# Side-chain changes in an antibody Fv against the enamine deaminase RidA

The surface this antibody Fv covers on the bacterial enamine deaminase RidA is mostly loop: an N-terminal stretch with aromatic side chains, a second stretch rich in charged residues, and the edge of a neighbouring helix. Every structure and binding outcome here is a computational prediction, not a measurement.

Target sequence: MADVPGQQTPSYPFSRAMRAGDFVYISGQIGVKADGKLADGFDAQSRQTMDNIVAALKEQGLTTADVVKCTVMIGDMAKWPEFNTIYRSYFKEGQFPARSAFGANGLALGAALEVDCIAYAPLKGKAK

Starting Fv: VH: QVQLVQSGAEVKKPGSSVKVSCKASGYTFTNYAMSWVRQAPGQGLEYLGIIAIFLGLMNYNEKFKGRVTITADKSTSTAYMELSSLRSEDTAVYYCARGSPIFYLGDPNENVWGQGTMVTVSS VL: DVVMTQSPLSLPVTLGQPASISCRSSQSLVDSDGNTDLYWFQQRPGQSPRRLIYKASNRASGVPDRFSGSGSGTDFTLKISRVEAEDVGVYYCMQDRQWPWTFGQGTKLEIK

Here is the predicted structure of the unmutated complex.
């Protein structure tokens, strides 16, 4: 969508994060940097994607310790071991979330991978 | 109309800090990156940093080694750049510039700039 | 940092004549998709910079067709087919291939 003078660019049709009860759902993150560009290469995109997950959690007052589930989508599943090495560094050993991982035929902006995560973040003062 | 309106000129003493604001209007503030560029008198342009507002991600030019802080207030559609430990060589015009849309492929470059904020550092 | 080198740094031109500005990068600006991360900006006296060319050869919205960009890899050229009085100012090339993004030194275009 090209910019037109006097016309606003539409909002994205997704939220960065959504709370439903005690859970916080983080929208899928890809390896885009602060300048809006994808990081160069699979390793850099893997690190950037996980850093973007951490940033989204931080906006909610959360850390990776609160994460209970992640879904990993990879364009080339031959790179899965390479991703795992990077991924494990974002969690405490022995406290990994549940995970699904699978290949995808294409991802937004030509990203090499995408990750979404769900955090458990019970509201303070609630027993149920 | 897409606009970036910056705060007014500042005169500062060495060792102090300055915080320049950049108010955006006429577009969805959170969908774009915002960069900060400076130009010393009679000199060229250099980037200080950039923020991807929707993502809350920042990147800084290491030349400034932790003296630059870039933030955004989504509720007022305003970006801020703070430069600390000011020196006389920090005397420059400081610009904000709208970067690329984060998730839409469009015009990929900074095509909207603020009017500039002159910051003068002198004793 | 990627070094951007412009020539000439001062460019006096007769009205109606063509002008050409060169820019060279210290490394390739071609991204993984084959796009070239090279841009040209114009800064008229007393004004903020204005984008003229993006991705080496594409004119930005509202830029007259007398401006054109060319080149790839590390060598780039901005051409003005017929210089007009309003073209006076400083022209910068810029790369966004690698952070920090960097500008050339600028080329001051003047009417002689």
């Amino acid at each position: 969508m090209a910019d037109v003078p006097g016309q606003q660019t539409p909002s994205y049709p997704f939220s960065r994060a959504m709370r439903a009860g005690d859970f916080v759902y983080i929208s899928g993150q890809i390896g885009v940097k602060a300048d809006g560009k994808l990081a160069d290469g699979f390793d850099a995109q893997s690190r950037q994607t996980m850093d973007n997950i951490v940033a989204a959690l931080k906006e909610q007052g959360l850390t990776t310790a609160d994460v209970v589930k992640c879904t990993v989508m990879i364009g080339d599943m031959a790179k899965w071991p390479e991703f795992n090495t990077i991924y494990r560094s974002y969690f405490k050993e022995g406290q990994f979330p549940a995970r699904s991982a699978f290949g995808a035929n294409g991802l937004a902006l030509g990203a090499a991978l995408e990750v979404d995560c769900i955090a458990y973040a019970p509201l303070k003062g609630k027993a149920k | 109309q897409v606009q970036l309106v910056q705060s007014g000129a500042e005169v500062k003493k060495p060792g102090s800090s300055v915080k320049v604001s950049c108010k955006a209007s006429g577009y969805t503030f959170t969908n774009y990156a915002m960069s900060w560029v400076r130009q010393a008198p009679g000199q060229g342009l250099e980037y200080l940093g950039i923020i991807a507002i929707f993502l809350g991600l920042m990147n800084y030019n290491e030349k400034f080694k932790g003296r630059v802080t870039i933030t955004a207030d989504k509720s007022t559609s305003t970006a801020y750049m703070e430069l600390s430990s000011l020196r006389s060589e920090d005397t420059a015009v400081y610009y904000c510039a709208r970067g690329s849309p984060i998730f839409y492929l469009g015009d990929p470059n900074e095509n909207v700039w603020g009017q500039g904020t002159m910051v003068t550092v002198s004793s | 940092d990627v070094v951007m080198t412009q020539s000439p740094l001062s460019l006096p031109v007769t009205l109606g004549q063509p002008a050409s500005i060169s820019c060279r990068s210290s490394q390739s600006l071609v991204d993984s998709d084959g796009n070239t991360d090279l841009y040209w900006f114009q800064q008229r006296p007393g004004q903020s910079p204005r984008r003229l060319i993006y991705k080496a050869s594409n004119r930005a919205s509202g830029v007259p067709d007398r401006f054109s960009g060319s080149g790839s890899g590390t060598d780039f050229t901005l051409k003005i087919s017929r210089v007009e009085a309003e073209d006076v100012g400083v022209y910068y090339c810029m790369q966004d291939r690698q952070w920090p993004w960097t500008f050339g030194q600028g080329t001051k275009l003047e009417i002689k």

Binder residues are marked VH or VL, and unmarked residues belong to RidA. Numbering is sequential along each chain and follows no antibody scheme. Each design modifies the working design, the best one up to that point.

## Tryptophan in place of VH Leu57

VH Leu57, in CDR-H2, rests against Ala34 of the target. Tryptophan here is predicted to make the Fv bind far worse, so leucine stays. The variant has no reliable bound pose to inspect, but the indole may be too bulky for this site.

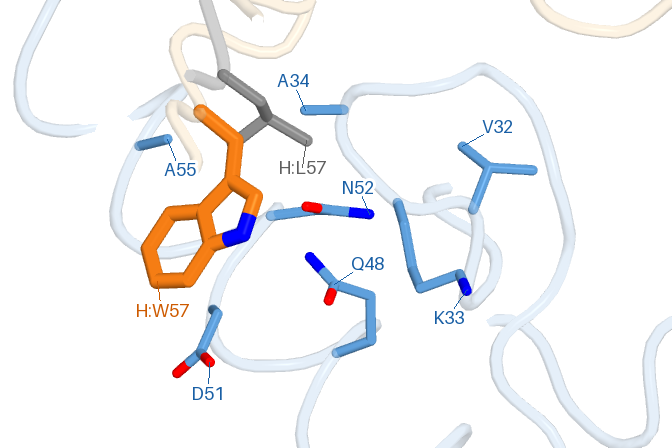
Tryptophan (orange) in place of VH Leu57 (gray), with target residues in blue, including Ala34, Gln48 and Asn52. Here and below, any dashes link polar atoms that lie close in one sampled model; some don't hold up in repeat predictions, and the text doesn't count them.

## Arginine in place of VH Ser100

VH Ser100, in CDR-H3, only grazes Asp35. The change to arginine is computed to enhance affinity and enters the working design.

Arginine lies along Asp35, Gly36 and Lys37, and the added packing probably outweighs the cost of approaching the positive lysine. Contacts also shift elsewhere: VH Val2 meets Gly6 and the VH Thr28 backbone hydrogen-bonds to Gln8, while VH Tyr32 loses a bond to Thr9.

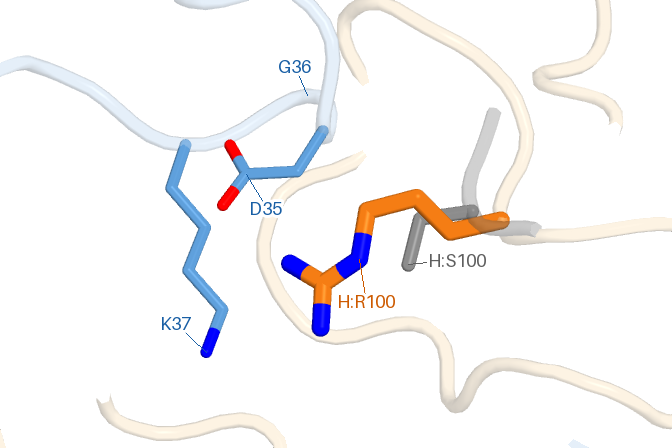
Arginine in place of VH Ser100, beside target Asp35, Gly36 and Lys37.

## Tyrosine in place of VH Phe103

VH Phe103, in CDR-H3, sits against Tyr12, Phe14 and Leu109. The modelled interaction benefits from tyrosine, which is carried forward. The new ring keeps the aromatic partners and exchanges Leu109 for Ile30. No hydrogen bond appears for its hydroxyl, so the gain may come from how the ring settles into this hydrophobic patch.

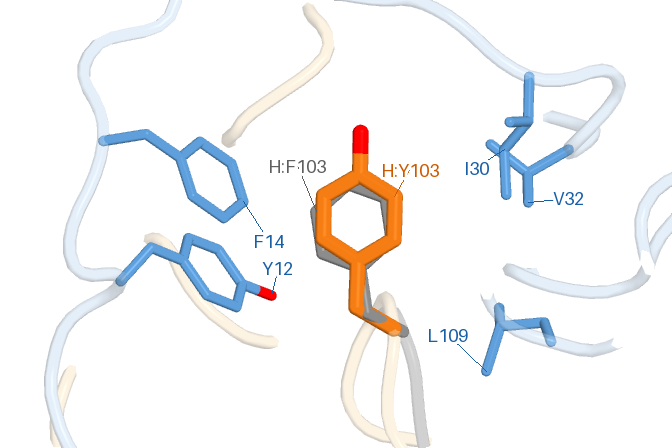
Tyrosine in place of VH Phe103, among target Tyr12, Phe14, Ile30 and Leu109.

## Lysine in place of VL Ser61

VL Ser61, in CDR-L2, hydrogen-bonds through its backbone to Asp3. Predicted affinity with lysine is essentially unchanged, and serine stays. Lysine finds no lasting partner, and the salt bridge from VL Arg51 to Asp3 disappears, suggesting that contacts with this tip of the target contribute little.

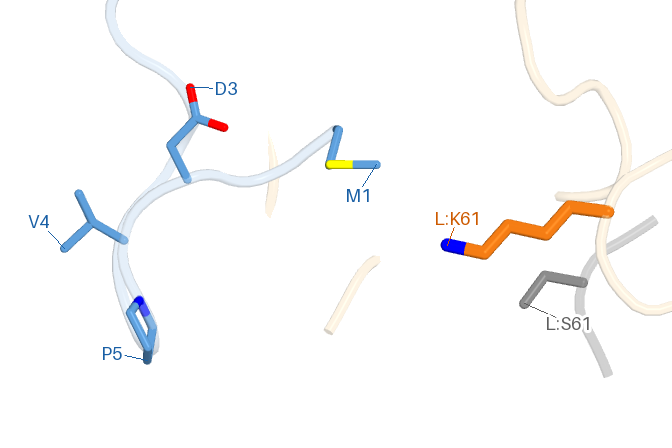
Lysine in place of VL Ser61, with target Met1, Asp3, Val4 and Pro5.

## Leucine in place of VH Tyr32

VH Tyr32, in CDR-H1, hydrogen-bonds to the backbone of Thr9. Leucine is expected to make the Fv bind worse and is not kept. It touches Thr9 but has no hydroxyl to offer, and VH Asn31 also loses a hydrogen bond to that residue. Nonpolar contact seems a poor substitute for these polar links.

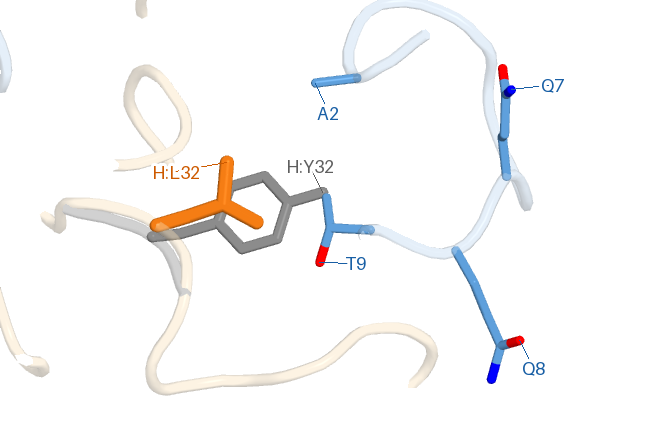
Leucine in place of VH Tyr32, with target Gln7, Gln8 and Thr9.

## Aspartate in place of VH Asn31

VH Asn31, in CDR-H1, hydrogen-bonds to Thr9 and the Pro10 backbone. It also lies against Tyr12 and bonds to it through its own backbone. Aspartate is computed to be roughly neutral for affinity, so asparagine remains. Only the Tyr12 contacts survive, which suggests that they matter more than the amide's bonds.

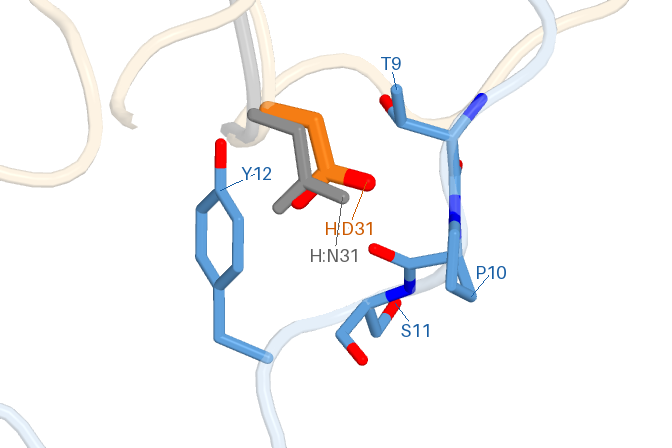
Aspartate in place of VH Asn31, along target Thr9, Pro10, Ser11 and Tyr12.

## Threonine in place of VH Met58 and phenylalanine in place of VH Tyr103

VH Met58, in CDR-H2, has only marginal contact with Ala34, while VH Tyr103 meets Tyr12, Phe14 and Ile30. The predicted interaction suffers with this pair, and neither change is adopted.

Threonine remains marginal at Ala34, and phenylalanine keeps the ring's partners and adds Leu109, so the contacts do not explain the loss. It agrees with the earlier preference for tyrosine, although threonine's share is unknown.

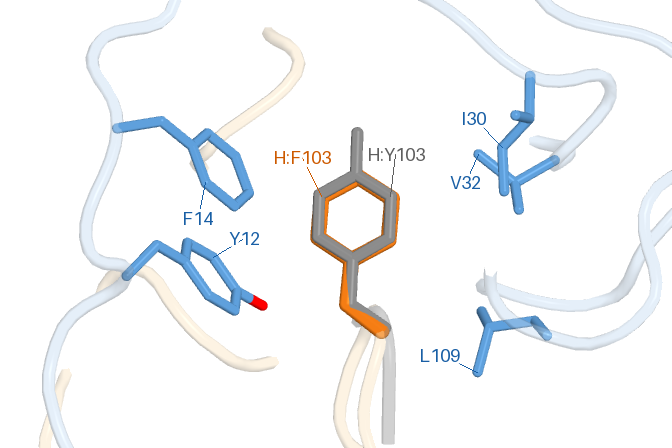
Phenylalanine in place of VH Tyr103, among target Tyr12, Phe14, Ile30 and Leu109.

## Phenylalanine in place of VH Leu57

In the working design, VH Leu57 touches Ala34 and the helix residue Asn52. Predicted affinity with phenylalanine is greatly reduced, and leucine again stays. The ring keeps Ala34 but meets Gln48 and Asp51 instead of Asn52. Taken with the tryptophan result, this suggests that the space between loop and helix suits an aromatic ring poorly, even when the ring finds new neighbours.

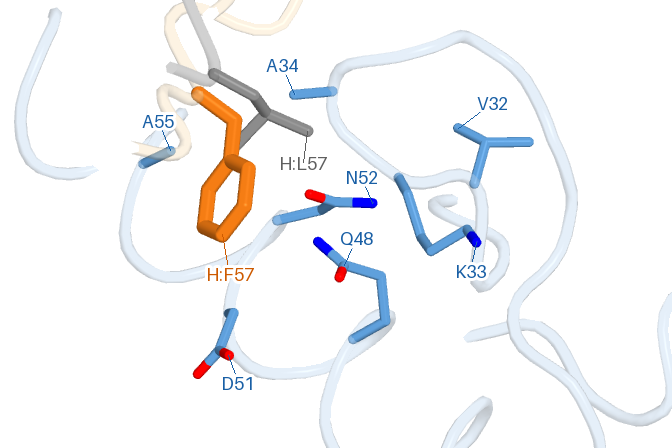
Phenylalanine in place of VH Leu57, with target Ala34, Gln48, Asp51 and Asn52.

## Phenylalanine in place of VH Ile50 and tyrosine in place of VH Phe54

Both positions are in CDR-H2. VH Ile50 covers Ala34 and Asp35, while VH Phe54 nestles against Tyr12, Phe14 and Arg16, its backbone bonded to that arginine. Together the changes are predicted to make the Fv bind far worse, and both are dropped. No dependable pose emerges. Either enlarged side chain could crowd the interface, but their effects cannot be separated.

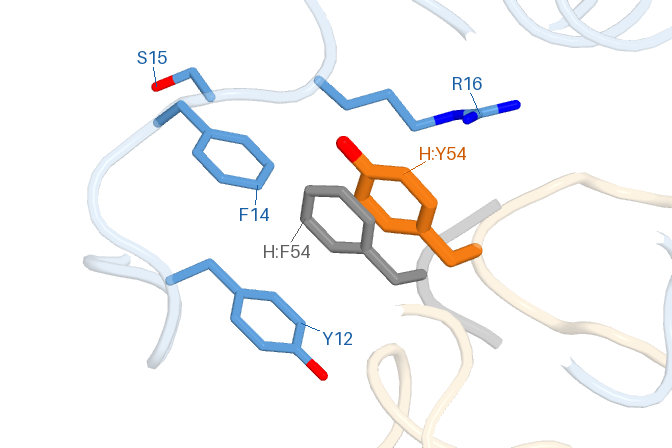
Tyrosine in place of VH Phe54, with target Tyr12, Phe14, Ser15 and Arg16.

## Histidine in place of VL Trp101

VL Trp101, in CDR-L3, leans on Asp35. Histidine is modelled as affinity-enhancing and joins the working design. It keeps the packing and adds a hydrogen bond to Asp35, so a smaller polar ring probably suits this acidic residue better. The gain comes despite losses elsewhere, including the bond from the VH Phe54 backbone to Arg16.

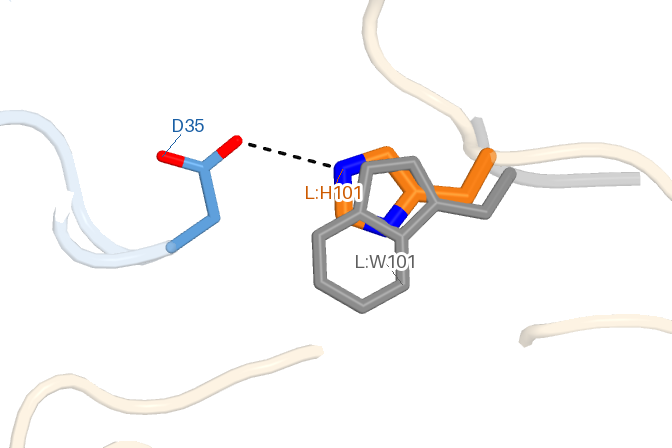
Histidine in place of VL Trp101, beside target Asp35.

## Leucine in place of VH Thr28 and aspartate in place of VH Pro108

VH Thr28, in CDR-H1, hydrogen-bonds to the Thr9 backbone and touches Ser11. VH Pro108, in CDR-H3, has no persistent target contact. The computed interaction benefits, and both changes are carried forward.

Leucine lies against Pro10 and Ser11, while aspartate also lacks a stable partner. VH Tyr104 gains packing against Pro10 and hydrogen bonds to the Pro10 and Ser11 backbones. Leucine's nonpolar contact, an adjustment of CDR-H3, or both could be responsible.

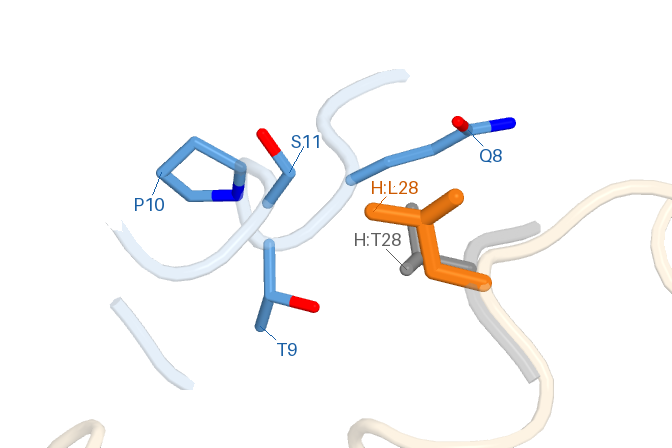
Leucine in place of VH Thr28, along target Gln8, Thr9, Pro10 and Ser11.

## Tyrosine in place of VH Leu55

VH Leu55, in CDR-H2, contacts Arg16 and Val32, and its backbone hydrogen-bonds to Arg16. Expected affinity with tyrosine is sharply reduced, so leucine is retained. Tyrosine holds Arg16 but loses Val32, and VH Tyr104 loses its bond to the Ser11 backbone. The longer, flat side chain may fit badly enough to disturb other contacts.

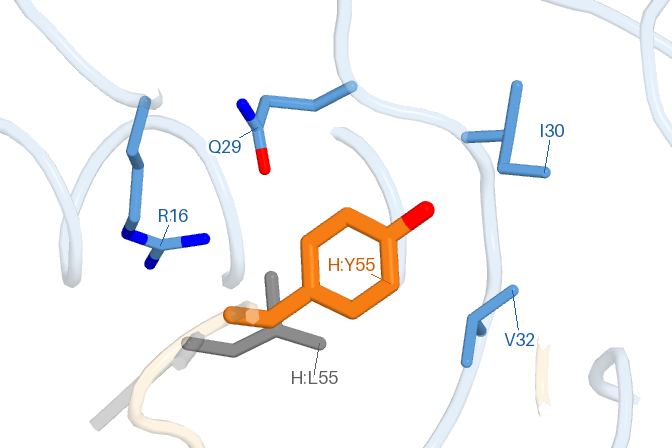
Tyrosine in place of VH Leu55, with target Arg16, Gln29, Ile30 and Val32.

## Serine in place of VL Asp96

VL Asp96, in CDR-L3, holds Lys37 through a salt bridge and a hydrogen bond from its own backbone. Serine is predicted to make the Fv bind worse, and aspartate stays. Serine gives up Lys37 and merely brushes Asp35, which points to the lost charge pairing as the likely cause.

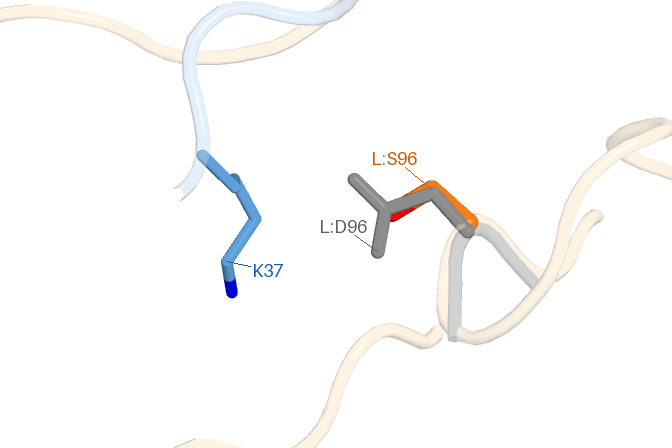
Serine in place of VL Asp96, with target Lys37.

## Lysine in place of VH Ile50 and threonine in place of VH Leu57

These CDR-H2 residues share Ala34, with VH Ile50 also touching Asp35 and VH Leu57 reaching Asn52. The pair of changes is computed to reduce affinity severely and is set aside. The Fv cannot be placed on the target with confidence. Burying a charge, shortening a hydrophobic side chain, or both may spoil the fit around Ala34.

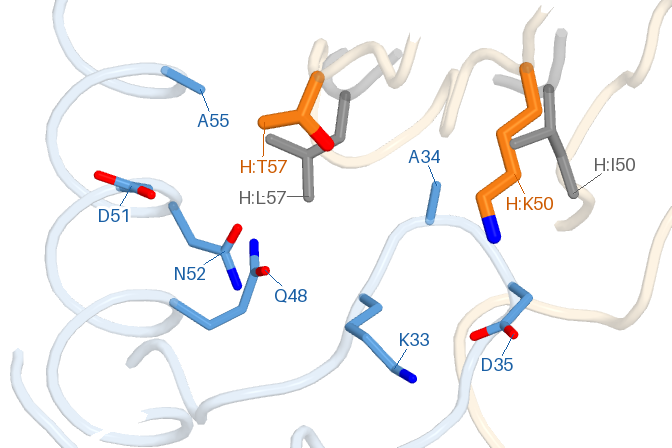
Lysine in place of VH Ile50 and threonine in place of VH Leu57, with target Ala34, Asp35 and Asn52.

## Aspartate in place of VH Leu105

VH Leu105, in CDR-H3, makes hydrophobic contact with Leu109. The modelled interaction is largely unaffected by aspartate, and the working design keeps leucine. Aspartate makes no consistent contact, so this link to Leu109 appears dispensable.

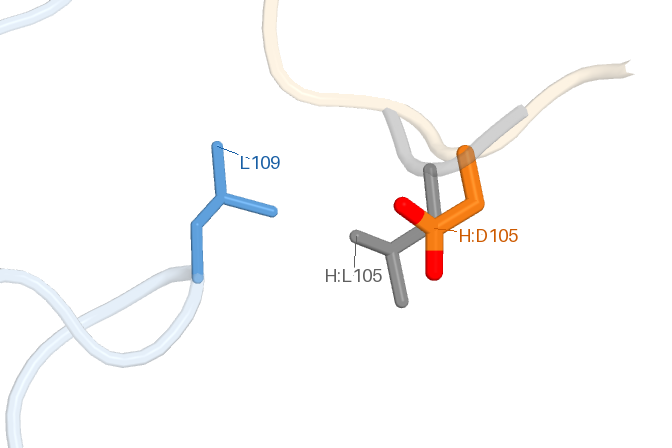
Aspartate in place of VH Leu105, with target Leu109.

## Alanine in place of VH Tyr104

VH Tyr104, in CDR-H3, spans Thr9, Pro10 and Tyr12 and hydrogen-bonds to the Pro10 and Ser11 backbones. Predicted affinity with alanine is reduced, so tyrosine stays. Alanine only skims Leu109, and VH Phe54 loses its packing against Arg16. A methyl group is presumably too short to hold the N-terminal loop, and it cannot replace the hydroxyl.

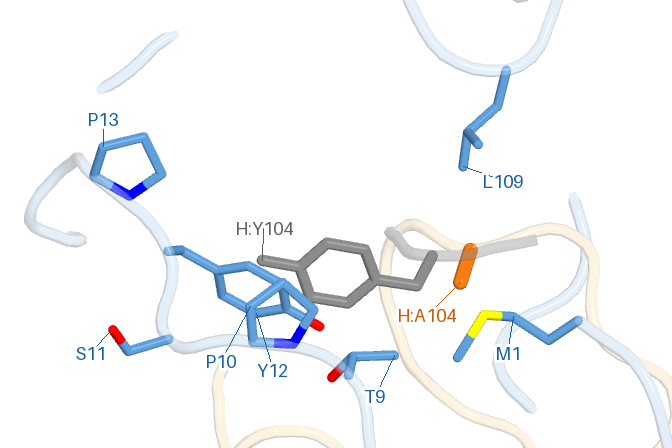
Alanine in place of VH Tyr104, with target Thr9, Pro10, Ser11, Tyr12 and Leu109.

## The resulting design

The best design in the series differs from the start by VH Leu28, VH Arg100, VH Tyr103, VH Asp108 and VL His101. It is predicted to bind far better than the starting Fv, and its interface is modelled with confidence.

Final Fv: VH: QVQLVQSGAEVKKPGSSVKVSCKASGYLFTNYAMSWVRQAPGQGLEYLGIIAIFLGLMNYNEKFKGRVTITADKSTSTAYMELSSLRSEDTAVYYCARGRPIYYLGDDNENVWGQGTMVTVSS VL: DVVMTQSPLSLPVTLGQPASISCRSSQSLVDSDGNTDLYWFQQRPGQSPRRLIYKASNRASGVPDRFSGSGSGTDFTLKISRVEAEDVGVYYCMQDRQWPHTFGQGTKLEIK

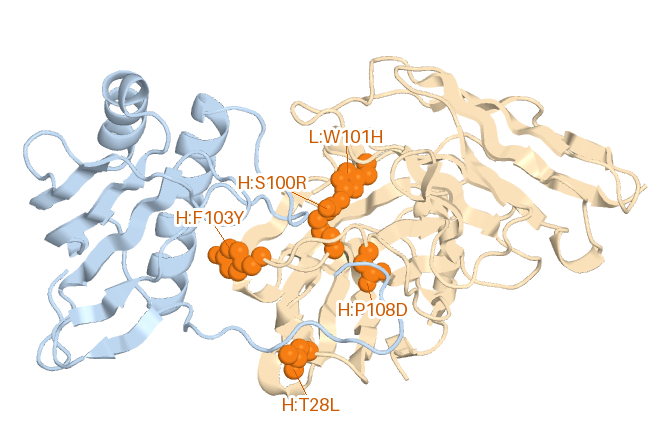
The whole final complex, with RidA in pale blue, the Fv in pale orange and the side chains that differ from the start as orange spheres.

## What RidA wants from a binder

Along the target loop from Thr9 to Arg16, the predictions favor aromatic packing combined with hydrogen bonds to the backbone. VH Phe54 and VH Tyr103 cover Tyr12 and Phe14, and tyrosine is preferred over phenylalanine at VH 103, alanine at VH 104 and leucine at VH 32. VH Leu28 and VH Asp108 are supported only as a pair.

Around Val32 and Ala34, they favor branched aliphatic side chains: VH Ile50, VH Leu55 and VH Leu57. From Asp35 to Lys37, they favor polar and charged partners, with VL His101 bonding to Asp35, VH Arg100 lying along the loop and VL Asp96 pairing with Lys37. VH 31, VH 105 and VL 61 each tolerate the charged replacement tried there.

The changes to avoid, on these predictions, are aromatic rings at VH 55 or VH 57 above all, followed by removal of the acid at VL 96 or of the favored tyrosines. Replacing VH Ile50 with a bulky or charged residue also looks risky, although that evidence comes only from paired changes.